Editing a nanobody against Gp69

The nanobody covered a patch of Gp69 made up of one face of a helix, a short strand beside it, and the loop leading into that strand. The surface mixed nonpolar side chains with acidic ones and exposed backbone. All structures and outcomes here were computed rather than measured, with each change judged by how a model assessed the predicted interface.

Gp69 target: MATFAEFCETKPMKDQVLADIEKHAITLCGALYEDLKSNHRRHHSMAINHIDSNTFKGDKEYERAYHIRKIHEIDTTGVNDEFYLESGRKYYKLIHQCTPGGSRSVHAFIDKTNGDVYKPASWKAPAKIVRYNLLDDSSREECLKRADWSGGYLYVC

Starting nanobody: QVQLVESGGGLVQAGGSLRLSCAASERISNNPIMGWFRQAPGKEREFVAAIRSYGDSTDYADSVKGRFTISRDNNKNTISLQMNSLKPEDTAVYYCAATRRVFRPTSPERYDHWGQGTQVTVSS

Predicted complex (target, then binder):
Amino acid sequence: MATFAEFCETKPMKDQVLADIEKHAITLCGALYEDLKSNHRRHHSMAINHIDSNTFKGDKEYERAYHIRKIHEIDTTGVNDEFYLESGRKYYKLIHQCTPGGSRSVHAFIDKTNGDVYKPASWKAPAKIVRYNLLDDSSREECLKRADWSGGYLYVC
Amino acid sequence: QVQLVESGGGLVQAGGSLRLSCAASERISNNPIMGWFRQAPGKEREFVAAIRSYGDSTDYADSVKGRFTISRDNNKNTISLQMNSLKPEDTAVYYCAATRRVFRPTSPERYDHWGQGTQVTVSS
């Protein structure tokens, strides 16, 4: 039989590992949300540049003021998108939802036993190749640094 | 499912201070956002402050920024709201709230769990 000590040791270790993975996965959700805010902000900055071009025919000050106001709203209240985890048997699904009640997509899969991060292959399954690991400090820091709401960081070679 | 219980409300003179606490029935680290809302009679519930379990970042309503400080104690499973320089306009029932989603913290409809509320009354 497996010893009582072996059983007790594996169960407490699994619980701690899962808690650490969940904490880091939540941190990744936060990083993605901040990246998305930056993306929306950049969209309005690009619109201002276009309004300032020689080809724009409208009321430049009025149109510019709209985008400046939107940037302020992003900086103070944020965006409507949501990031969260859905817990499955083997993986967390990291979900991006465009608005409350809006369309949902799987951004990443995270293995609940070892912290491996995958891009999705489908709604139900990760791709085969591990991109990052959340329990490895170096890999986790790079993942958070490169976090990209559109998922490009999960495709790099 | 987390249960939330507020304490620390009461009557205070304008210019005074109060500290609210919110105790949680489970680890608060499982909730990426926790916050405080308030509701005065005849008004809609409004955002006061929020704290995130990741990165320790905070958000404040403009009306309380610089006067209120939200904090978290993971060991005691509590969040707190230190309220300084209180004004009669701060009179309200204060509610603790929590969610498992990362989103804009000012939207009360997206918080899944709420406390019962604690009354804060600021007299002139």

Numbering is sequential along each chain, not by an antibody scheme. Edits are always to the binder. Each variant was made from, and compared with, the best design so far, initially the starting nanobody.

The first variant combined Y54->F in CDR2 with R101->V and P105->Y in CDR3. Y54 had rested on the target's helix at T27 and G30, and P105 had grazed target T77. R101 had formed a salt bridge with target E82, lain against Y84 and hydrogen-bonded to Q97. Predicted affinity fell sharply, and the model could not place the binder reliably. Valine cannot replace arginine's polar interactions, which may have been the main cost.

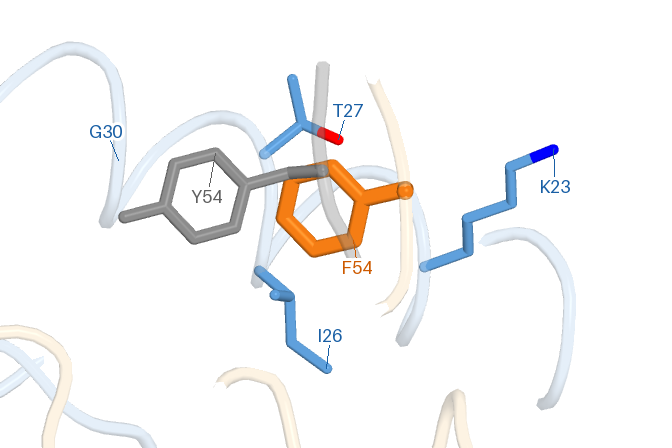
Y54->F overlaid on the earlier pose near target T27 and G30, with the old side chain gray, the new one orange and target residues blue. These views use one predicted model apiece and draw its polar contacts as dashes; the text goes by what most predictions agree on, which may be fewer bonds.

Next came R101->K, at that same salt bridge, and V102->L in CDR3. V102 had nestled among target C29, G30, Y33 and F83, with a backbone hydrogen bond to F83. This variant was a far poorer predicted binder, with no dependable pose. Both edits look conservative, but lysine lacks arginine's flat, hydrogen-bonding tip, and leucine needs more room than valine.

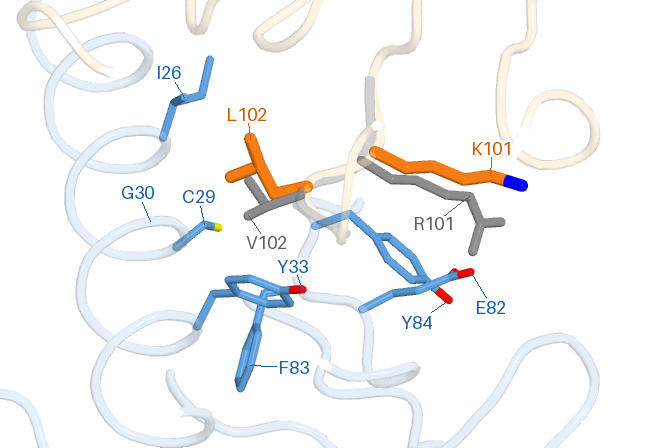
V102->L and R101->K overlaid on the earlier pose, with target Y33, E82 and F83.

Another variant carried V102->I, F103->W and P105->Q, all in CDR3. V102 had sat between the target's helix and strand, F103 against target E82, and P105 lightly on T77. The result was expected to be a much weaker binder, and its placement was uncertain. Larger neighbors at 102 and 103 may have crowded the interface.

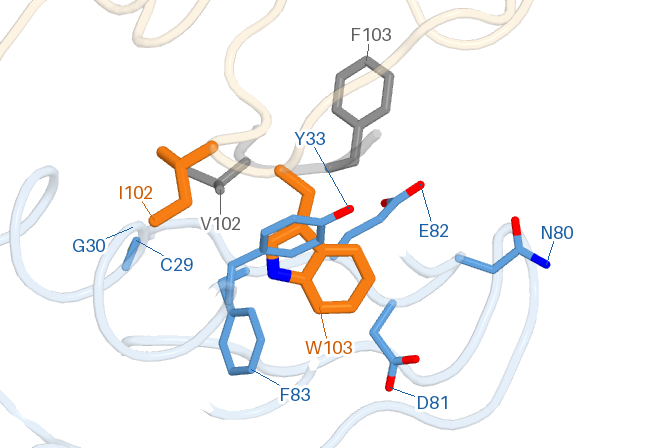
V102->I and F103->W overlaid on the earlier pose, with target Y33, E82 and F83.

V102->I was then joined by Y54->E, at the helix contact, and R104->N in CDR3. R104 had lain against target V79 and hydrogen-bonded to N80 and the backbone of G78 and V79, while its own backbone bonded to Y33. Predicted affinity dropped steeply, and no trustworthy complex emerged. Asparagine was probably too short to reach along that loop, though either other edit could have contributed.

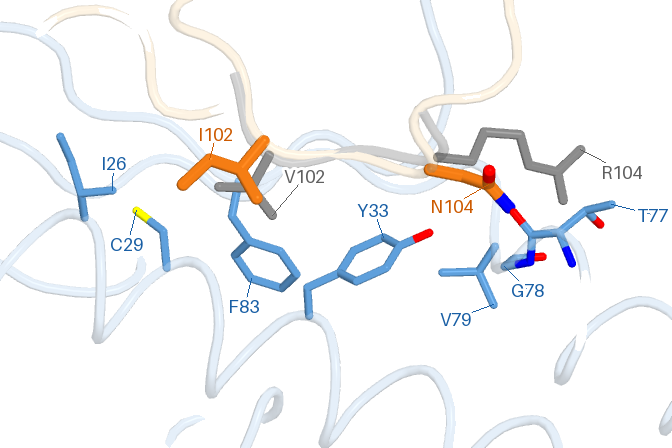
V102->I and R104->N overlaid on the earlier pose, with target Y33, G78, V79 and F83.

The following variant made N30->F in CDR1, Y54->H and R104->S. N30 had only brushed target E22, whereas Y54 had covered the helix and R104 the loop. It was a poorer predicted binder. F30 reached target A19, but H54 merely skimmed the helix. S104 kept the backbone bond to target Y33 and gained one to T77's backbone, while losing G78, V79 and N80. The binder's R101 also lost target Q97, and its R52 sat near the like-charged target K37. These costs apparently outweighed the new contacts.

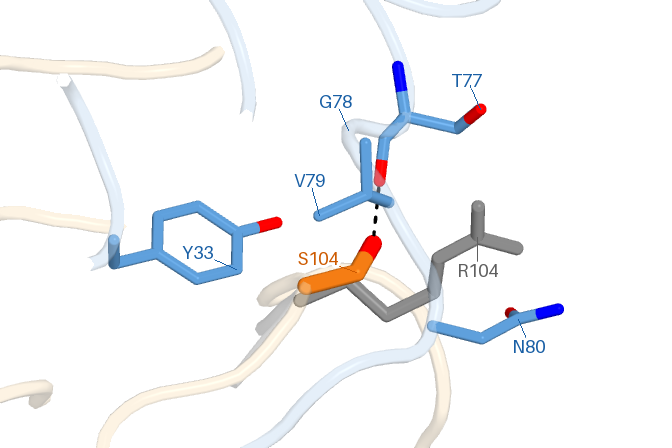
R104->S with target Y33, T77, G78, V79 and N80.

Y54->Q and R104->I, again at the helix and loop contacts, were tried with R110->L in CDR3. R110 had formed its own salt bridge with target E82 and leaned on target P100. Predicted affinity fell a long way, with no reliable placement. Two arginines had given way to side chains unable to hydrogen-bond, a likely mismatch for this polar region.

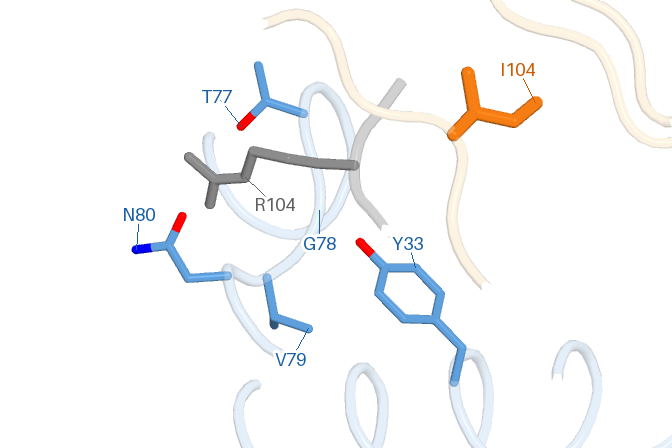
R104->I overlaid on the earlier pose, with target G78, V79 and N80.

R101->S, R104->Y and R110->K changed the arginines that had held target E82 and the adjoining loop. This variant was expected to be a much weaker binder, and the model found no convincing arrangement. Only lysine retained a positive charge, which may have left the acidic patch poorly matched.

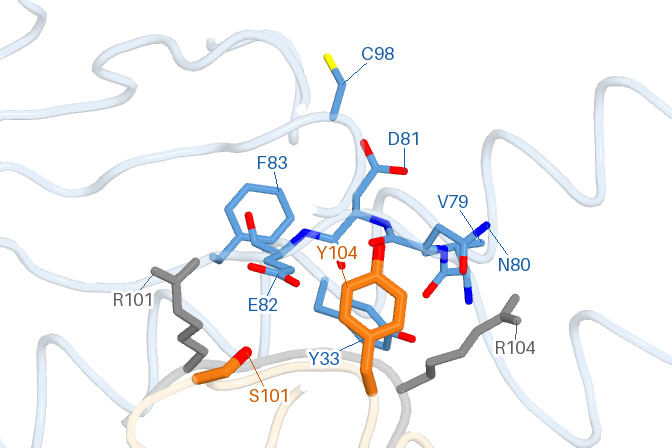
R104->Y and R101->S overlaid on the earlier pose, with target V79, N80 and E82.

R101->Y and R104->W put aromatic rings where arginines had met target E82 and the G78 to N80 loop. The pair made a far poorer predicted binder, again without a dependable pose. Bulk seemed no substitute for charge and flexible reach.

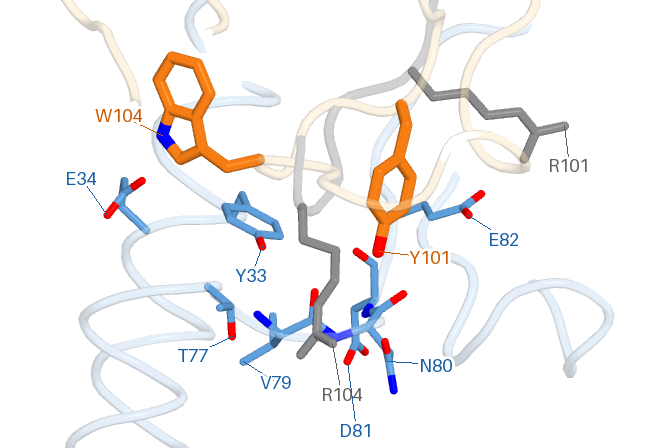
R104->W and R101->Y overlaid on the earlier pose, with target V79, N80 and E82.

P32->Q in CDR1 accompanied R101->L and V102->W. P32 had rested on target I26, R101 had paired with E82, and V102 had lain against C29 and F83. Predicted affinity fell heavily, and the binder's position was unresolved. Tryptophan was plausibly too large for valine's niche, and leucine could not form the salt bridge.

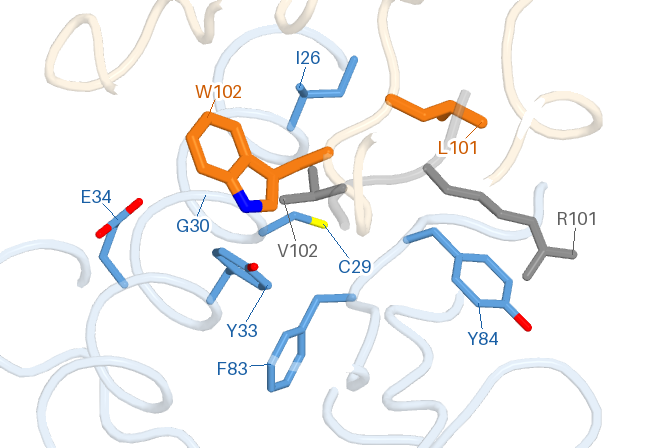
V102->W and R101->L with target C29, G30, Y33, F83 and Y84.

The next variant carried R100->L, F103->R and T106->G, all in CDR3. R100 had grazed target Y84, F103 had lain against E82, and T106 had made no consistent contact. Predicted affinity rose greatly, and this became the best design so far, with all three edits carried forward. R103 kept the contact with target E82 and added a salt bridge, while L100 still only grazed Y84 and G106 touched nothing consistently. The salt bridge was the likeliest cause, although it was not isolated.

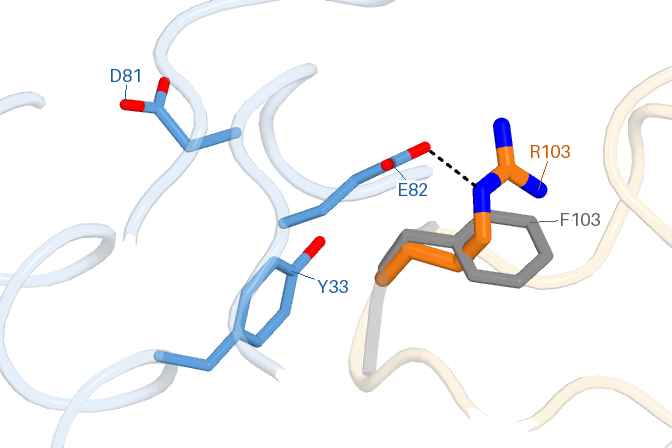
F103->R with target Y33, D81 and E82.

On that design, G55->D in CDR2 was paired with R103->F. G55 had had no lasting contact, and R103 had been paired with target E82. The variant was a much poorer predicted binder. F103 still touched E82 but without the salt bridge, and R104 traded its hydrogen bond with target V79 for one with T77. This supported a role for R103's charge, though D55 might have hurt despite making no regular contact.

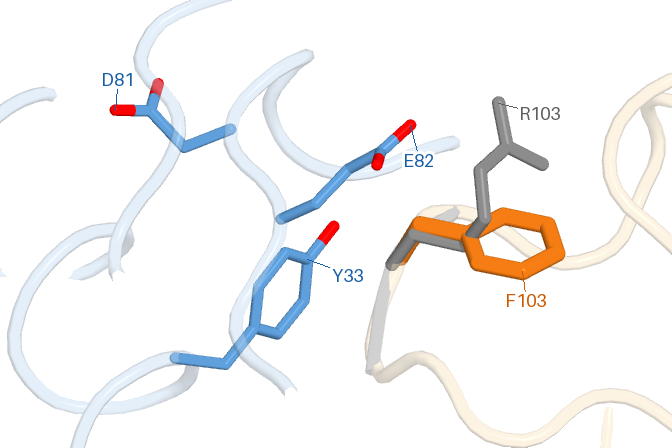
R103->F with target Y33, D81 and E82.

R101->Y and R103->S replaced two arginines that had formed salt bridges with target E82. Predicted affinity dropped sharply. Both new residues still touched E82, but the pose shifted and R104 lost its hydrogen bonds to target Y33, G78 and V79. The charge pairs may therefore have helped position the rest of CDR3.

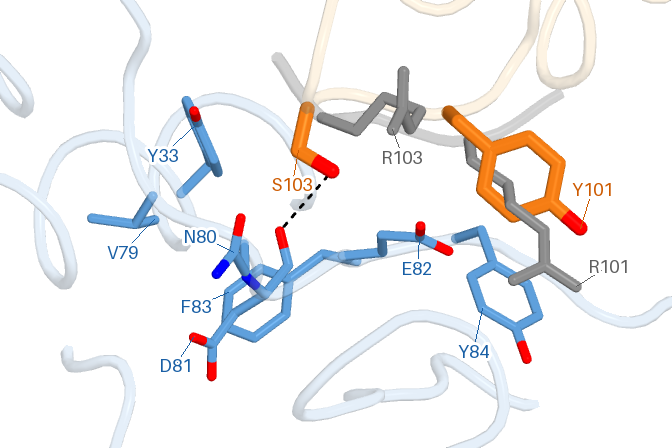
R101->Y and R103->S with target D81, E82, F83 and Y84.

Then came L100->R, R101->K and R104->S. L100 had brushed target Y84, R101 had engaged E82, Y84 and Q97, and R104 had run along T77 to N80. This was expected to be a far weaker binder. In a shifted pose, R100 gained a backbone hydrogen bond with target S87, but K101 retained only Y84 and S104 lost steady contact. Keeping a positive charge at 101 did not preserve the salt bridge here, which suggested that geometry mattered too.

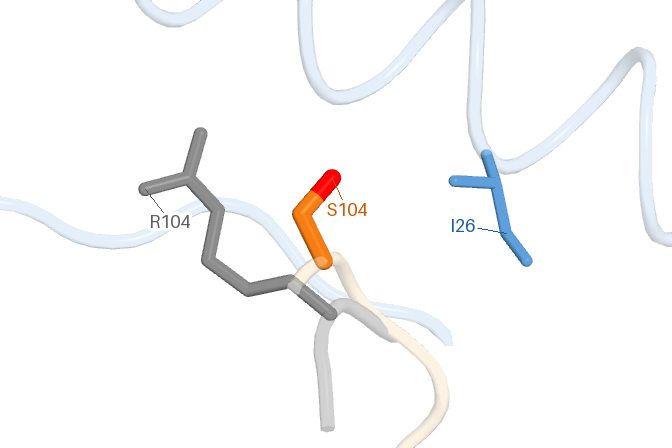
R104->S with target I26, the old binder overlaid on the new pose.

S29->F and N30->L in CDR1 were combined with P105->A. S29 had skimmed target I26, N30 now lay against E22, and P105 had grazed T77. The variant was a better predicted binder and became the best design so far, keeping all three edits. L30 lightly touched target E22 and I26, while F29 and A105 had no consistent partners, so the contacts did not explain the gain.

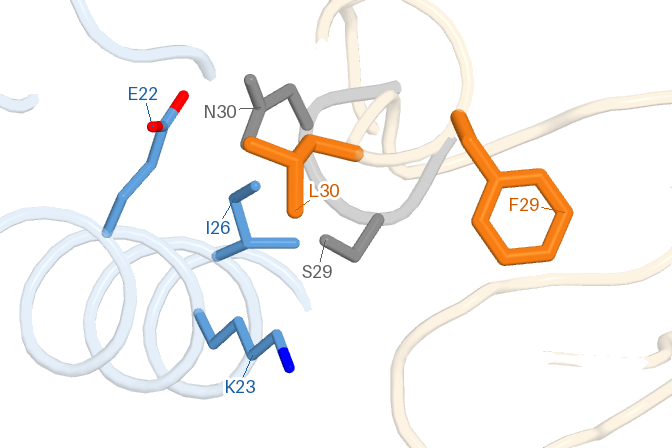
N30->L and S29->F with target E22, K23 and I26.

Y54->L and R110->K followed. Y54 had spanned target I26, T27 and G30, and R110 had held E82 and P100. Predicted affinity fell steeply. L54 kept only target G30, and K110 just brushed its partners without a salt bridge. Tyrosine's broad ring and arginine's reach may both have been missed.

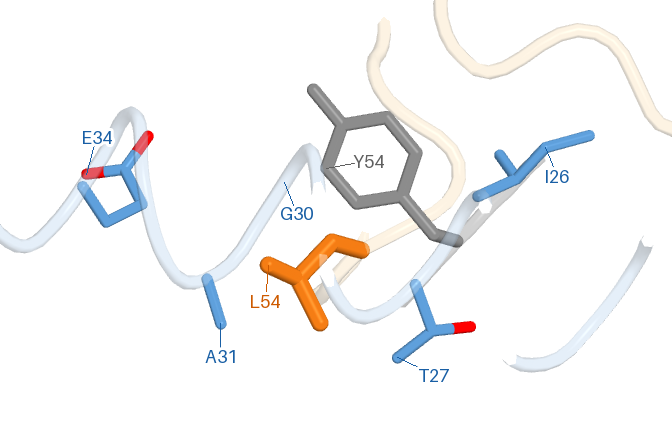
Y54->L with target I26, T27 and G30.

Another variant combined S53->F in CDR2 with Y54->N and V102->F. S53 had grazed target I26, Y54 had covered the helix, and V102 had sat against C29, Y33 and F83. It was a much poorer predicted binder. F53 met target K23 and I26, and F102 kept the backbone bond to F83, but N54 only skimmed T27. The pose shifted, separating the binder's P32 from target I26 and bringing its R52 near target K37. The added rings may have displaced the binder.

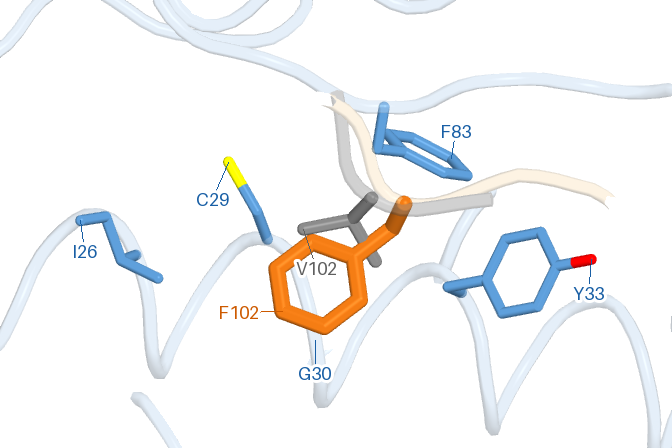
V102->F with target I26, C29, G30, Y33 and F83.

N31->I in CDR1 and G55->N in CDR2 changed two residues that had made no steady contact. Predicted affinity rose, and both edits were kept. I31 still had no regular partner and N55 lightly touched target E34, but the binder's F29 now lay against target K23, and its L30 settled onto E22 and I26. The benefit may have been indirect, through better seating of CDR1.

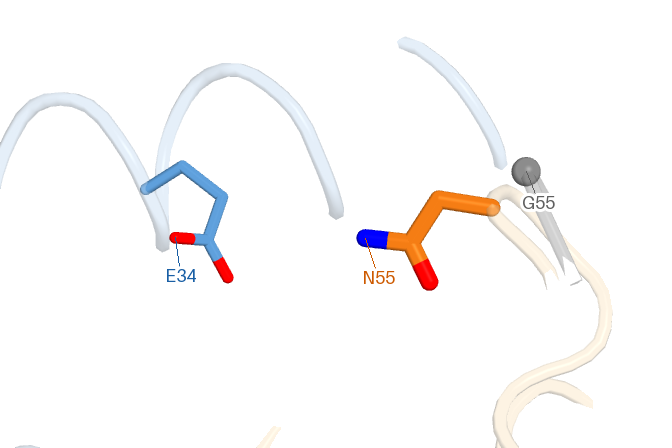
G55->N with target E34.

That variant was the best overall, with a confidently modelled interface and a predicted affinity far above the start. It carried S29->F, N30->L, N31->I, G55->N, R100->L, F103->R, P105->A and T106->G.

Final nanobody: QVQLVESGGGLVQAGGSLRLSCAASERIFLIPIMGWFRQAPGKEREFVAAIRSYNDSTDYADSVKGRFTISRDNNKNTISLQMNSLKPEDTAVYYCAATLRVRRAGSPERYDHWGQGTQVTVSS

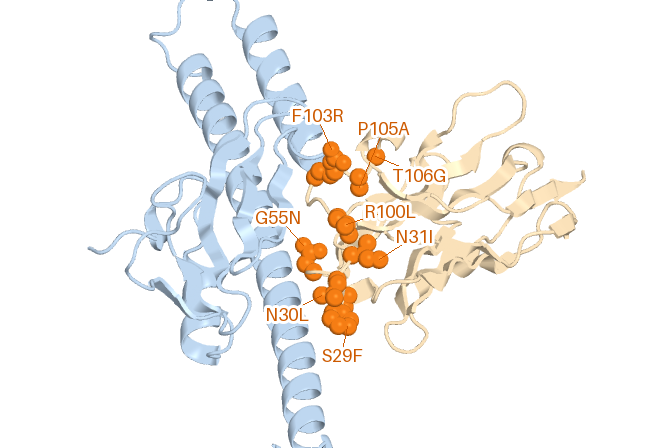
The final complex, with the target pale blue, the binder pale orange and side chains that differ from the start as orange spheres.

The predictions favored a binder that surrounds target E82 with arginines at 101, 103 and 110, and uses another at 104 to hydrogen-bond with the backbone of target G78 and V79. They favored a compact valine at 102, fitted among target C29, G30, Y33 and F83 and bonded to F83's backbone. Along the target's helix from E22 to G30, they favored tyrosine at binder position 54 and nonpolar CDR1 residues, namely F29, L30 and P32. Since edits always came in groups, each preference is an inference. On these predictions, the things to avoid are replacing those arginines, even with lysine, enlarging position 102, and giving up the tyrosine at 54.